# Side-chain changes in a minibinder for a dioxygenase beta subunit

Target, the beta subunit of a bacterial aromatic-ring-hydroxylating dioxygenase: MDRNAVEAFLIEEARLIDEKRWREWQKLFSTDALYWIPSNRLDADPLQHVSFVYDDMELLNERLIRLESEFCFAQAVPSSTLHQISNIAIAPGEQDGEIAVRSNQVIYEFKNNSQRRLEPLNIFPAFCEHILRRADTGVWQIRYKKVGLLNCDSEITNLTFLL

Starting design, an 87-residue minibinder: SGEDAIELVELMTELVEVAEEYSATGTEEAQQIFIDQHFEVVLHMYRHGFDDLLDQMLDIADAVRAGEMTIDELVDAVKDLRAEAGQ

Structure prediction before any mutation:
Amino acid sequence: MDRNAVEAFLIEEARLIDEKRWREWQKLFSTDALYWIPSNRLDADPLQHVSFVYDDMELLNERLIRLESEFCFAQAVPSSTLHQISNIAIAPGEQDGEIAVRSNQVIYEFKNNSQRRLEPLNIFPAFCEHILRRADTGVWQIRYKKVGLLNCDSEITNLTFLL
Amino acid sequence: SGEDAIELVELMTELVEVAEEYSATGTEEAQQIFIDQHFEVVLHMYRHGFDDLLDQMLDIADAVRAGEMTIDELVDAVKDLRAEAGQ
């Protein structure tokens, strides 16, 4: 997988999240994947510390089902998000058929308000890690995604969207 | 299993009831009760492999969001799916 293909993969993932196409986003993950958003980006062991998200694919699917139920039927307008991706670094994974991808991402969240008073734009800078694996079908999948938020201790106590 | 299908029918019956209450009242409380029950039904279908029913439930939810189906029409569709689940 060359650099252009990695960039395209990350751009497509971000587009699916920003467009709230969560079922399609979930299909990018391998069945054994882990999705991790630590409460402190310097945490090395998710089993020793509390995380905002620490999901295998069963837990992620449950999270998405709840998000979809809220999205389809809630009267409140959902937040708008925008992922900006930069500083992509590619290394071999530790297993055959895997690559390790690091990126910096900035996620902007705009909370729409039905009362026409808008909340401030929220900004979530993050150090992101992906491990991508080539499936037997030849399709590339996310085996691991870590979102290490830059300011995880300050303004993210009510994370209501996916990163 | 047959126990999973019986529980599914019970969950869908409750979904019909709370959806009817939401349709009749339009309150935020009734809406949240309906959303929570919809989540429980969909989660049960996913966990227990009711894949065809799951796909149809998700299509109904998408149609409501798109403005192509009302809550009253959702109630009718869920009643049809519940009948299917009880077979």

The site was a mostly helical stretch of the target, running roughly from Met57 to Phe73, together with the loop after it and Arg23 from another helix. It combined charged residues such as Glu62, Arg66 and Glu70 with nonpolar ones at Ile65, Phe71, Cys72 and Phe73. In the starting design, binder helix 2 lay along this stretch, helix 3 reached Arg23 and the segment from Phe71 to Phe73, and helix 4 touched Phe73.

All structures and binding effects described here were computed, and confirming them would take experiments.

## 1. Leu58→Arg

Binder Leu58, in helix 3, rested against target Arg23. Replacing it with arginine was flagged as a predicted affinity gain over the starting design.

The new side chain still lay against target Arg23, placing like charges close together, but it also formed a salt bridge with target Glu68. Elsewhere, binder Tyr22 gained a hydrogen bond to target Gln75, and binder Tyr46 came into contact with target Glu62. The salt bridge, which leucine could not make, probably outweighed the repulsion. This mutant became the best design so far.

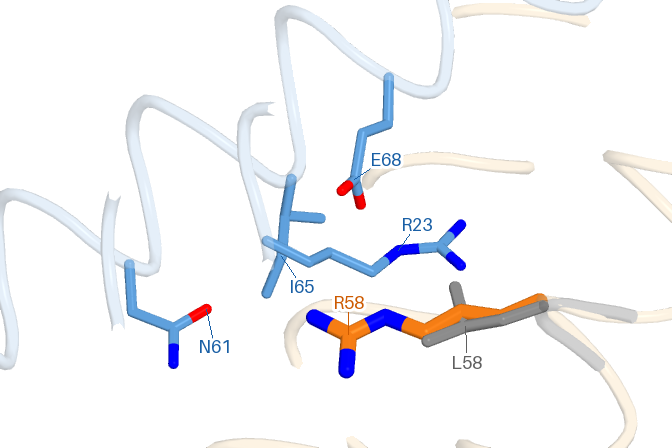
Leu58→Arg beside target Arg23, Asn61, Ile65 and Glu68, with the old side chain in gray, the new one in orange and target residues in blue. Each close-up shows one of several predicted models, with close polar atoms joined by dashes; some don't hold up in repeat predictions, and the text doesn't count them.

## 2. Asp62→Phe

Binder Asp62, one turn further along helix 3, formed a salt bridge with target Arg23. Relative to the best design so far, phenylalanine here was predicted to make a better binder.

The salt bridge disappeared, and the ring settled against target Glu68, Phe71 and Cys72. Binder Arg65 gained a hydrogen bond to the backbone of target Phe71, while binder Arg58 stopped packing against target Arg23. Covering this partly nonpolar patch was apparently worth more than the ion pair, perhaps because water competes for charged groups at a protein surface. The change was kept, so the best design so far now carried Leu58→Arg + Asp62→Phe.

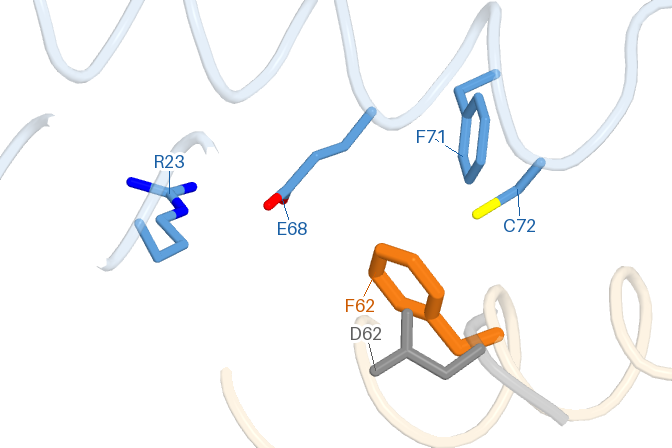
Asp62→Phe with target Arg23, Glu68, Phe71 and Cys72.

## 3. Ala61→Pro

Binder Ala61, in helix 3, sat against target Cys72 and Phe73. When the proline mutant was compared with the best design so far, its predicted binding was worse.

Proline touched the same residues, but the surroundings shifted. Binder Arg58 picked up contacts with target Arg23 and Ile65 and a hydrogen bond to target Asn61, while binder His38 lost its packing against target Ser69. Proline is larger than alanine and lacks the backbone NH that a helix uses for hydrogen bonding, so it may have strained a close fit. Alanine was retained.

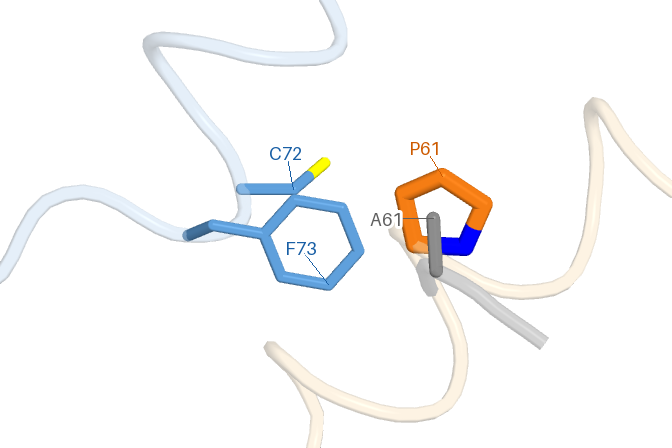
Ala61→Pro with target Cys72 and Phe73.

## 4. Tyr46→Arg

Binder Tyr46, in helix 2, lay across target Glu58, Asn61, Glu62 and Ile65. The change to arginine was flagged as a predicted loss of affinity.

Arginine kept the contacts with target Asn61 and Ile65 but lost those with the glutamates, and it formed no salt bridge despite their opposite charge. The broad tyrosine ring probably covered this face of the target helix better than a narrow, flexible chain could. Tyrosine stayed.

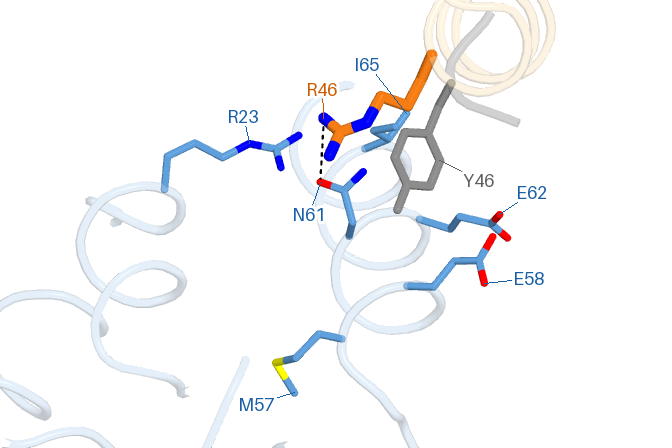
Tyr46→Arg with target Arg23, Met57, Glu58, Asn61, Glu62 and Ile65.

## 5. Ile71→Val

Binder Ile71, in helix 4, touched target Phe73 in the best design so far. Shortening it to valine gave what was predicted to be an equivalent binder.

Valine, one carbon smaller, made no stable contact with the target. Binder residues from helices 2 and 3, along with Leu74, also surrounded target Phe73, which may explain why this contact was dispensable. The change was not adopted.

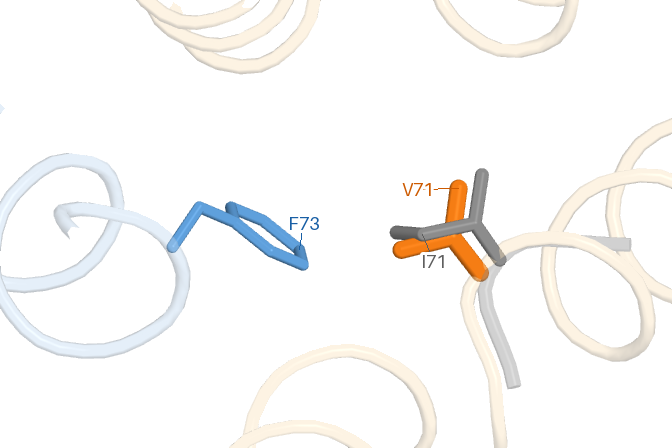
Ile71→Val with target Phe73.

## 6. Tyr46→Gly

This mutant removed the side chain of binder Tyr46, which spanned target Glu58, Asn61, Glu62 and Ile65. Its modelled binding was judged worse than that of the best design so far.

Glycine had no lasting contact with the target, and a new contact between binder Phe39 and target Glu62 did not make up for it. Glycine also tends to destabilize helices, but the arginine result pointed to the lost ring packing as the shared cause. Tyrosine was again retained.

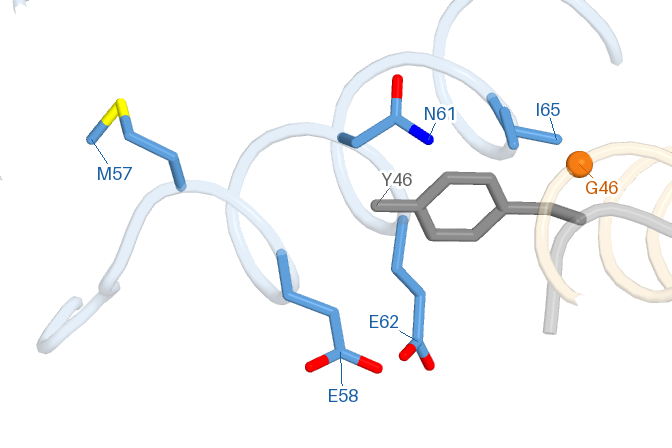
Tyr46→Gly with target Met57, Glu58, Asn61, Glu62 and Ile65.

## 7. Arg47→His

Binder Arg47, in helix 2, formed a salt bridge with target Glu62. Histidine in its place was flagged as having no clear effect on predicted affinity.

The histidine made a hydrogen bond to the same glutamate. Since histidine is mostly uncharged at neutral pH, a polar link to target Glu62 seemed sufficient even without a full positive charge. The best design so far kept arginine.

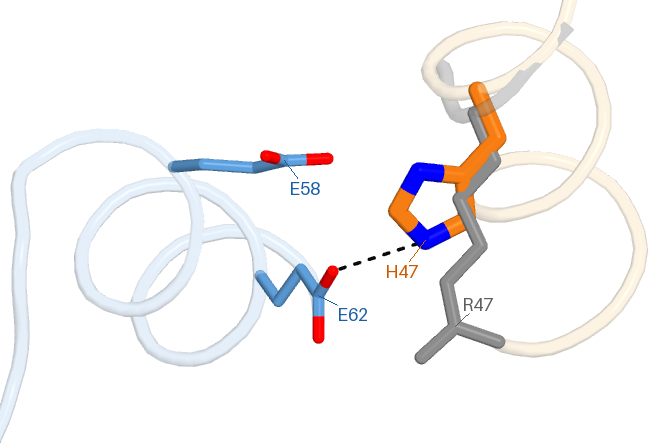
Arg47→His with target Glu58 and Glu62.

## 8. Arg47→Asn

Binder Arg47, the salt-bridge partner of target Glu62, was next changed to asparagine. Relative to the best design so far, this was expected to make a poorer binder.

Asparagine held no consistent contact with the target, and neighboring binder Tyr46 lost its contact with target Glu62 as well. Asparagine can donate hydrogen bonds, but it was probably too short to reach the carboxylate as histidine had. The change was discarded.

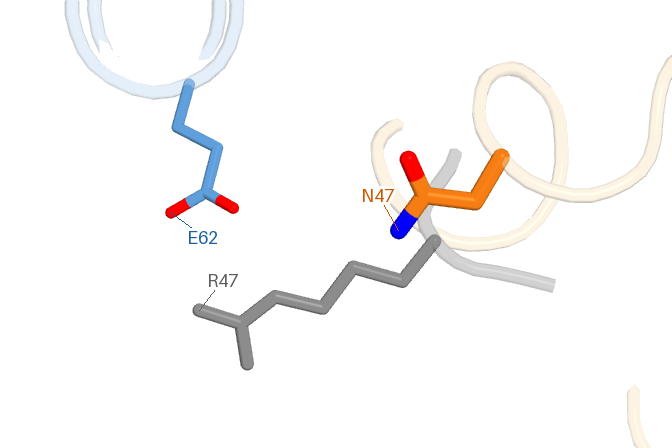
Arg47→Asn with target Glu62.

## 9. Arg47→Phe

Here phenylalanine replaced binder Arg47, which had paired with target Glu62. The mutant's computed binding came out worse than that of the best design so far.

The ring rested on target Glu58 instead, and binder Tyr46 again lost touch with target Glu62. Phenylalanine has size but no donor group for a carboxylate. Taken together, the mutants at this position suggested a need for both reach and hydrogen bonding to target Glu62, so arginine remained.

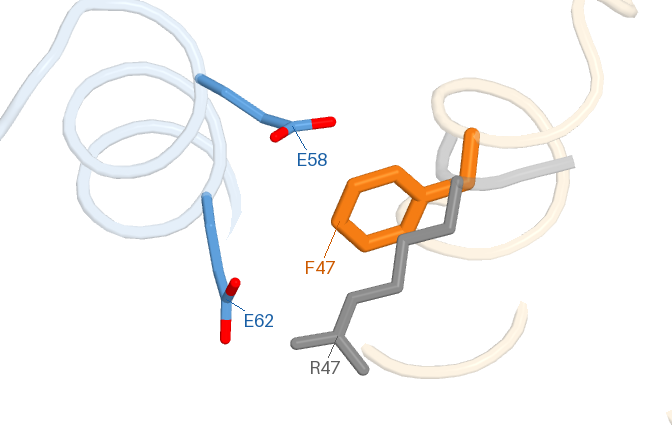
Arg47→Phe with target Glu58 and Glu62.

## 10. Phe62→Leu

Binder Phe62, in helix 3, covered target Glu68, Phe71 and Cys72. The change to leucine was flagged as a likely affinity loss in the prediction.

Leucine only grazed target Cys72 and no longer met Glu68 or Phe71. Being nonpolar was apparently not enough, as the shorter, branched side chain could not span the patch. Phenylalanine was kept.

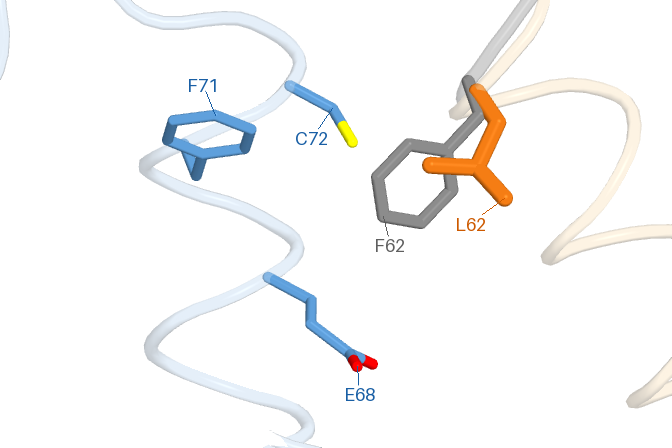
Phe62→Leu with target Glu68, Phe71 and Cys72.

## 11. Arg65→His

Binder Arg65, in helix 3, lay against target Phe71 and Cys72 and donated a hydrogen bond to the Phe71 backbone. With histidine there, the design was predicted to bind as well as the best design so far.

Histidine reproduced both the packing and the hydrogen bond. A backbone carbonyl does not require a charged partner, which probably explains why either side chain served. With no predicted advantage, the change was not carried forward.

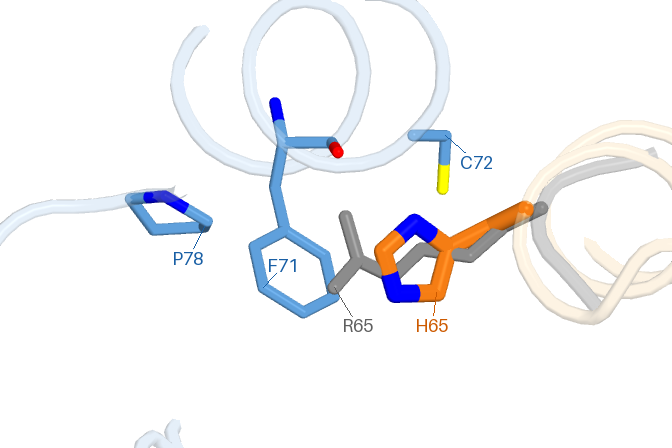
Arg65→His with target Phe71, Cys72 and Pro78.

## 12. Ala61→Ile

Isoleucine replaced binder Ala61, whose methyl group met target Cys72 and Phe73. Set against the best design so far, the mutant's predicted binding was far worse.

Isoleucine touched the same target residues, so the contacts alone did not explain the large drop. A likely reason was crowding, with a bulky, beta-branched side chain forced into a space suited to a methyl group. That reading also fitted the smaller predicted loss with the more compact proline. Alanine stayed.

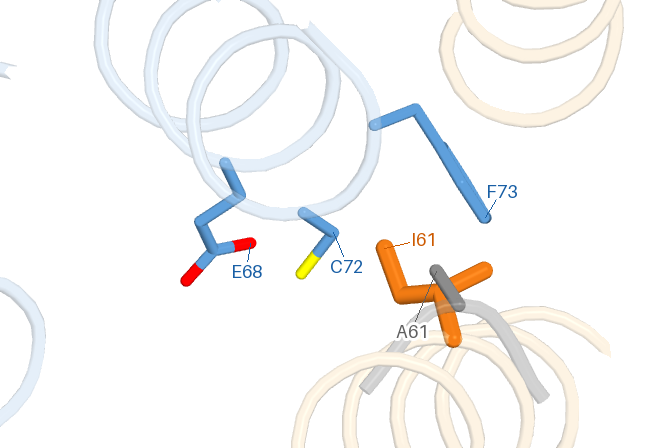
Ala61→Ile with target Glu68, Cys72 and Phe73.

## 13. Phe62→Met

Binder Phe62, whose ring rested on target Glu68, Phe71 and Cys72, was changed to methionine. This was flagged as a predicted drop in affinity.

Like leucine, methionine kept only a faint contact with target Cys72. Its greater length and flexibility did not restore the packing, which suggested that the flat aromatic face mattered. The best design so far was unchanged.

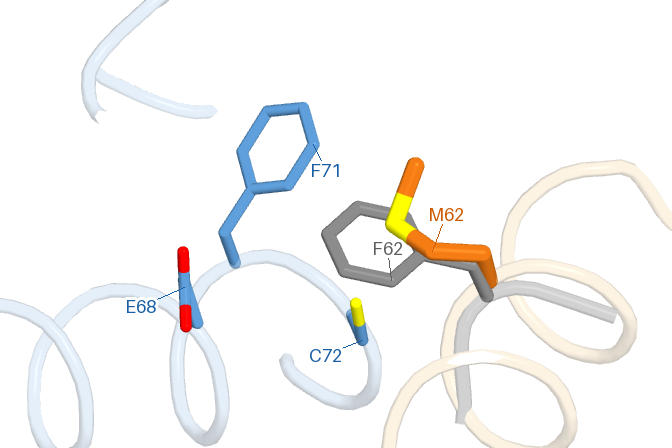
Phe62→Met with target Glu68, Phe71 and Cys72.

## 14. Val42→Leu

Binder Val42, in helix 2, pressed against target Ile65. Relative to the best design so far, leucine was predicted to give an equivalent binder.

Leucine made the same nonpolar contact and reached nothing new. The position seemed to have room for an extra carbon without rewarding it, and valine was left in place.

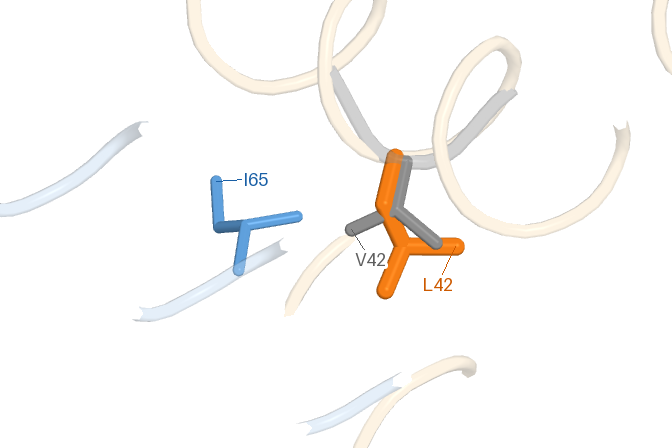
Val42→Leu with target Ile65.

## 15. Phe34→Met

Binder Phe34, in helix 2, lay against target Phe73. The methionine mutant was compared with the best design so far, and its modelled binding was judged about the same.

Methionine preserved the contact with target Phe73. Here, unlike at binder position 62, it could stand in for the ring, so nonpolar packing seemed to matter more than aromatic character. The change was not adopted.

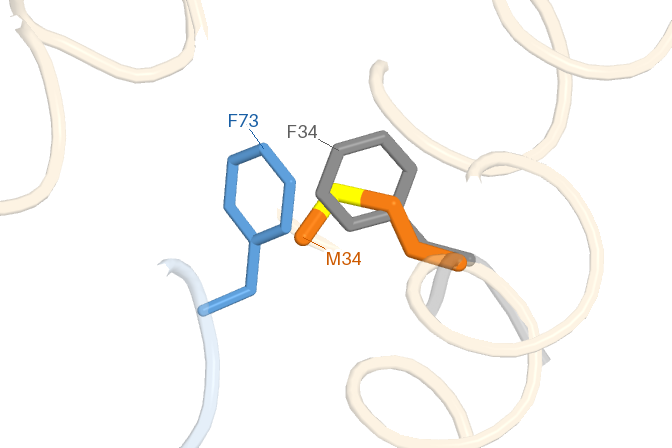
Phe34→Met with target Phe73.

## The final design

The best design overall carried Leu58→Arg + Asp62→Phe, both in helix 3. It was predicted to bind far better than the starting design, and its interface was modelled with confidence.

Final sequence: SGEDAIELVELMTELVEVAEEYSATGTEEAQQIFIDQHFEVVLHMYRHGFDDLLDQMRDIAFAVRAGEMTIDELVDAVKDLRAEAGQ

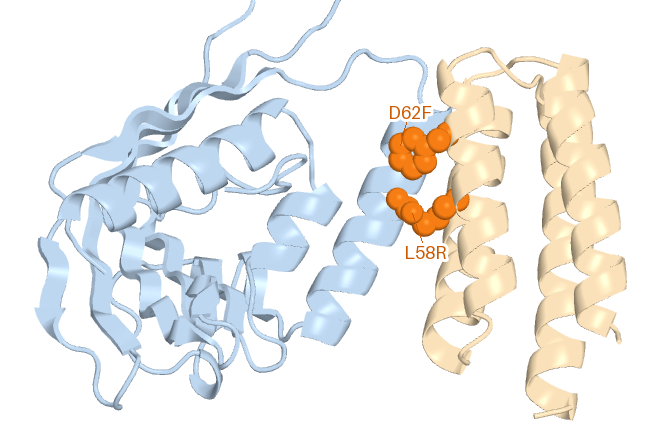
The whole final complex, with the target in pale blue, the binder in pale orange and the side chains that differ from the start as orange spheres.

## What this target wants from a binder

The predictions favored close packing around target Phe71, Cys72 and Phe73. Binder position 62 did best with phenylalanine, ahead of aspartate, leucine and methionine, while position 61 did best with a small alanine. Nearby positions were more forgiving: 34 accepted phenylalanine or methionine, 71 accepted isoleucine or valine, and 65 accepted arginine or histidine as a donor to the target backbone.

Along the target helix, the predictions favored tyrosine at binder position 46 and valine or leucine at 42, both against target Ile65. The target's glutamates called for partners that could reach them: arginine at binder 58 for Glu68, and arginine or histidine at binder 47 for Glu62. Binder Gln31, Gln32, Asp36 and His38 supplied further polar contacts, and Ile35, Phe39, Leu43, Val64 and Leu74 added packing, but none of these was varied, so their importance remained untested.

The changes to avoid, according to the predictions, were bulk or proline at binder position 61, loss of the ring at 46 or 62, and any side chain at 47 unable to hydrogen-bond to target Glu62.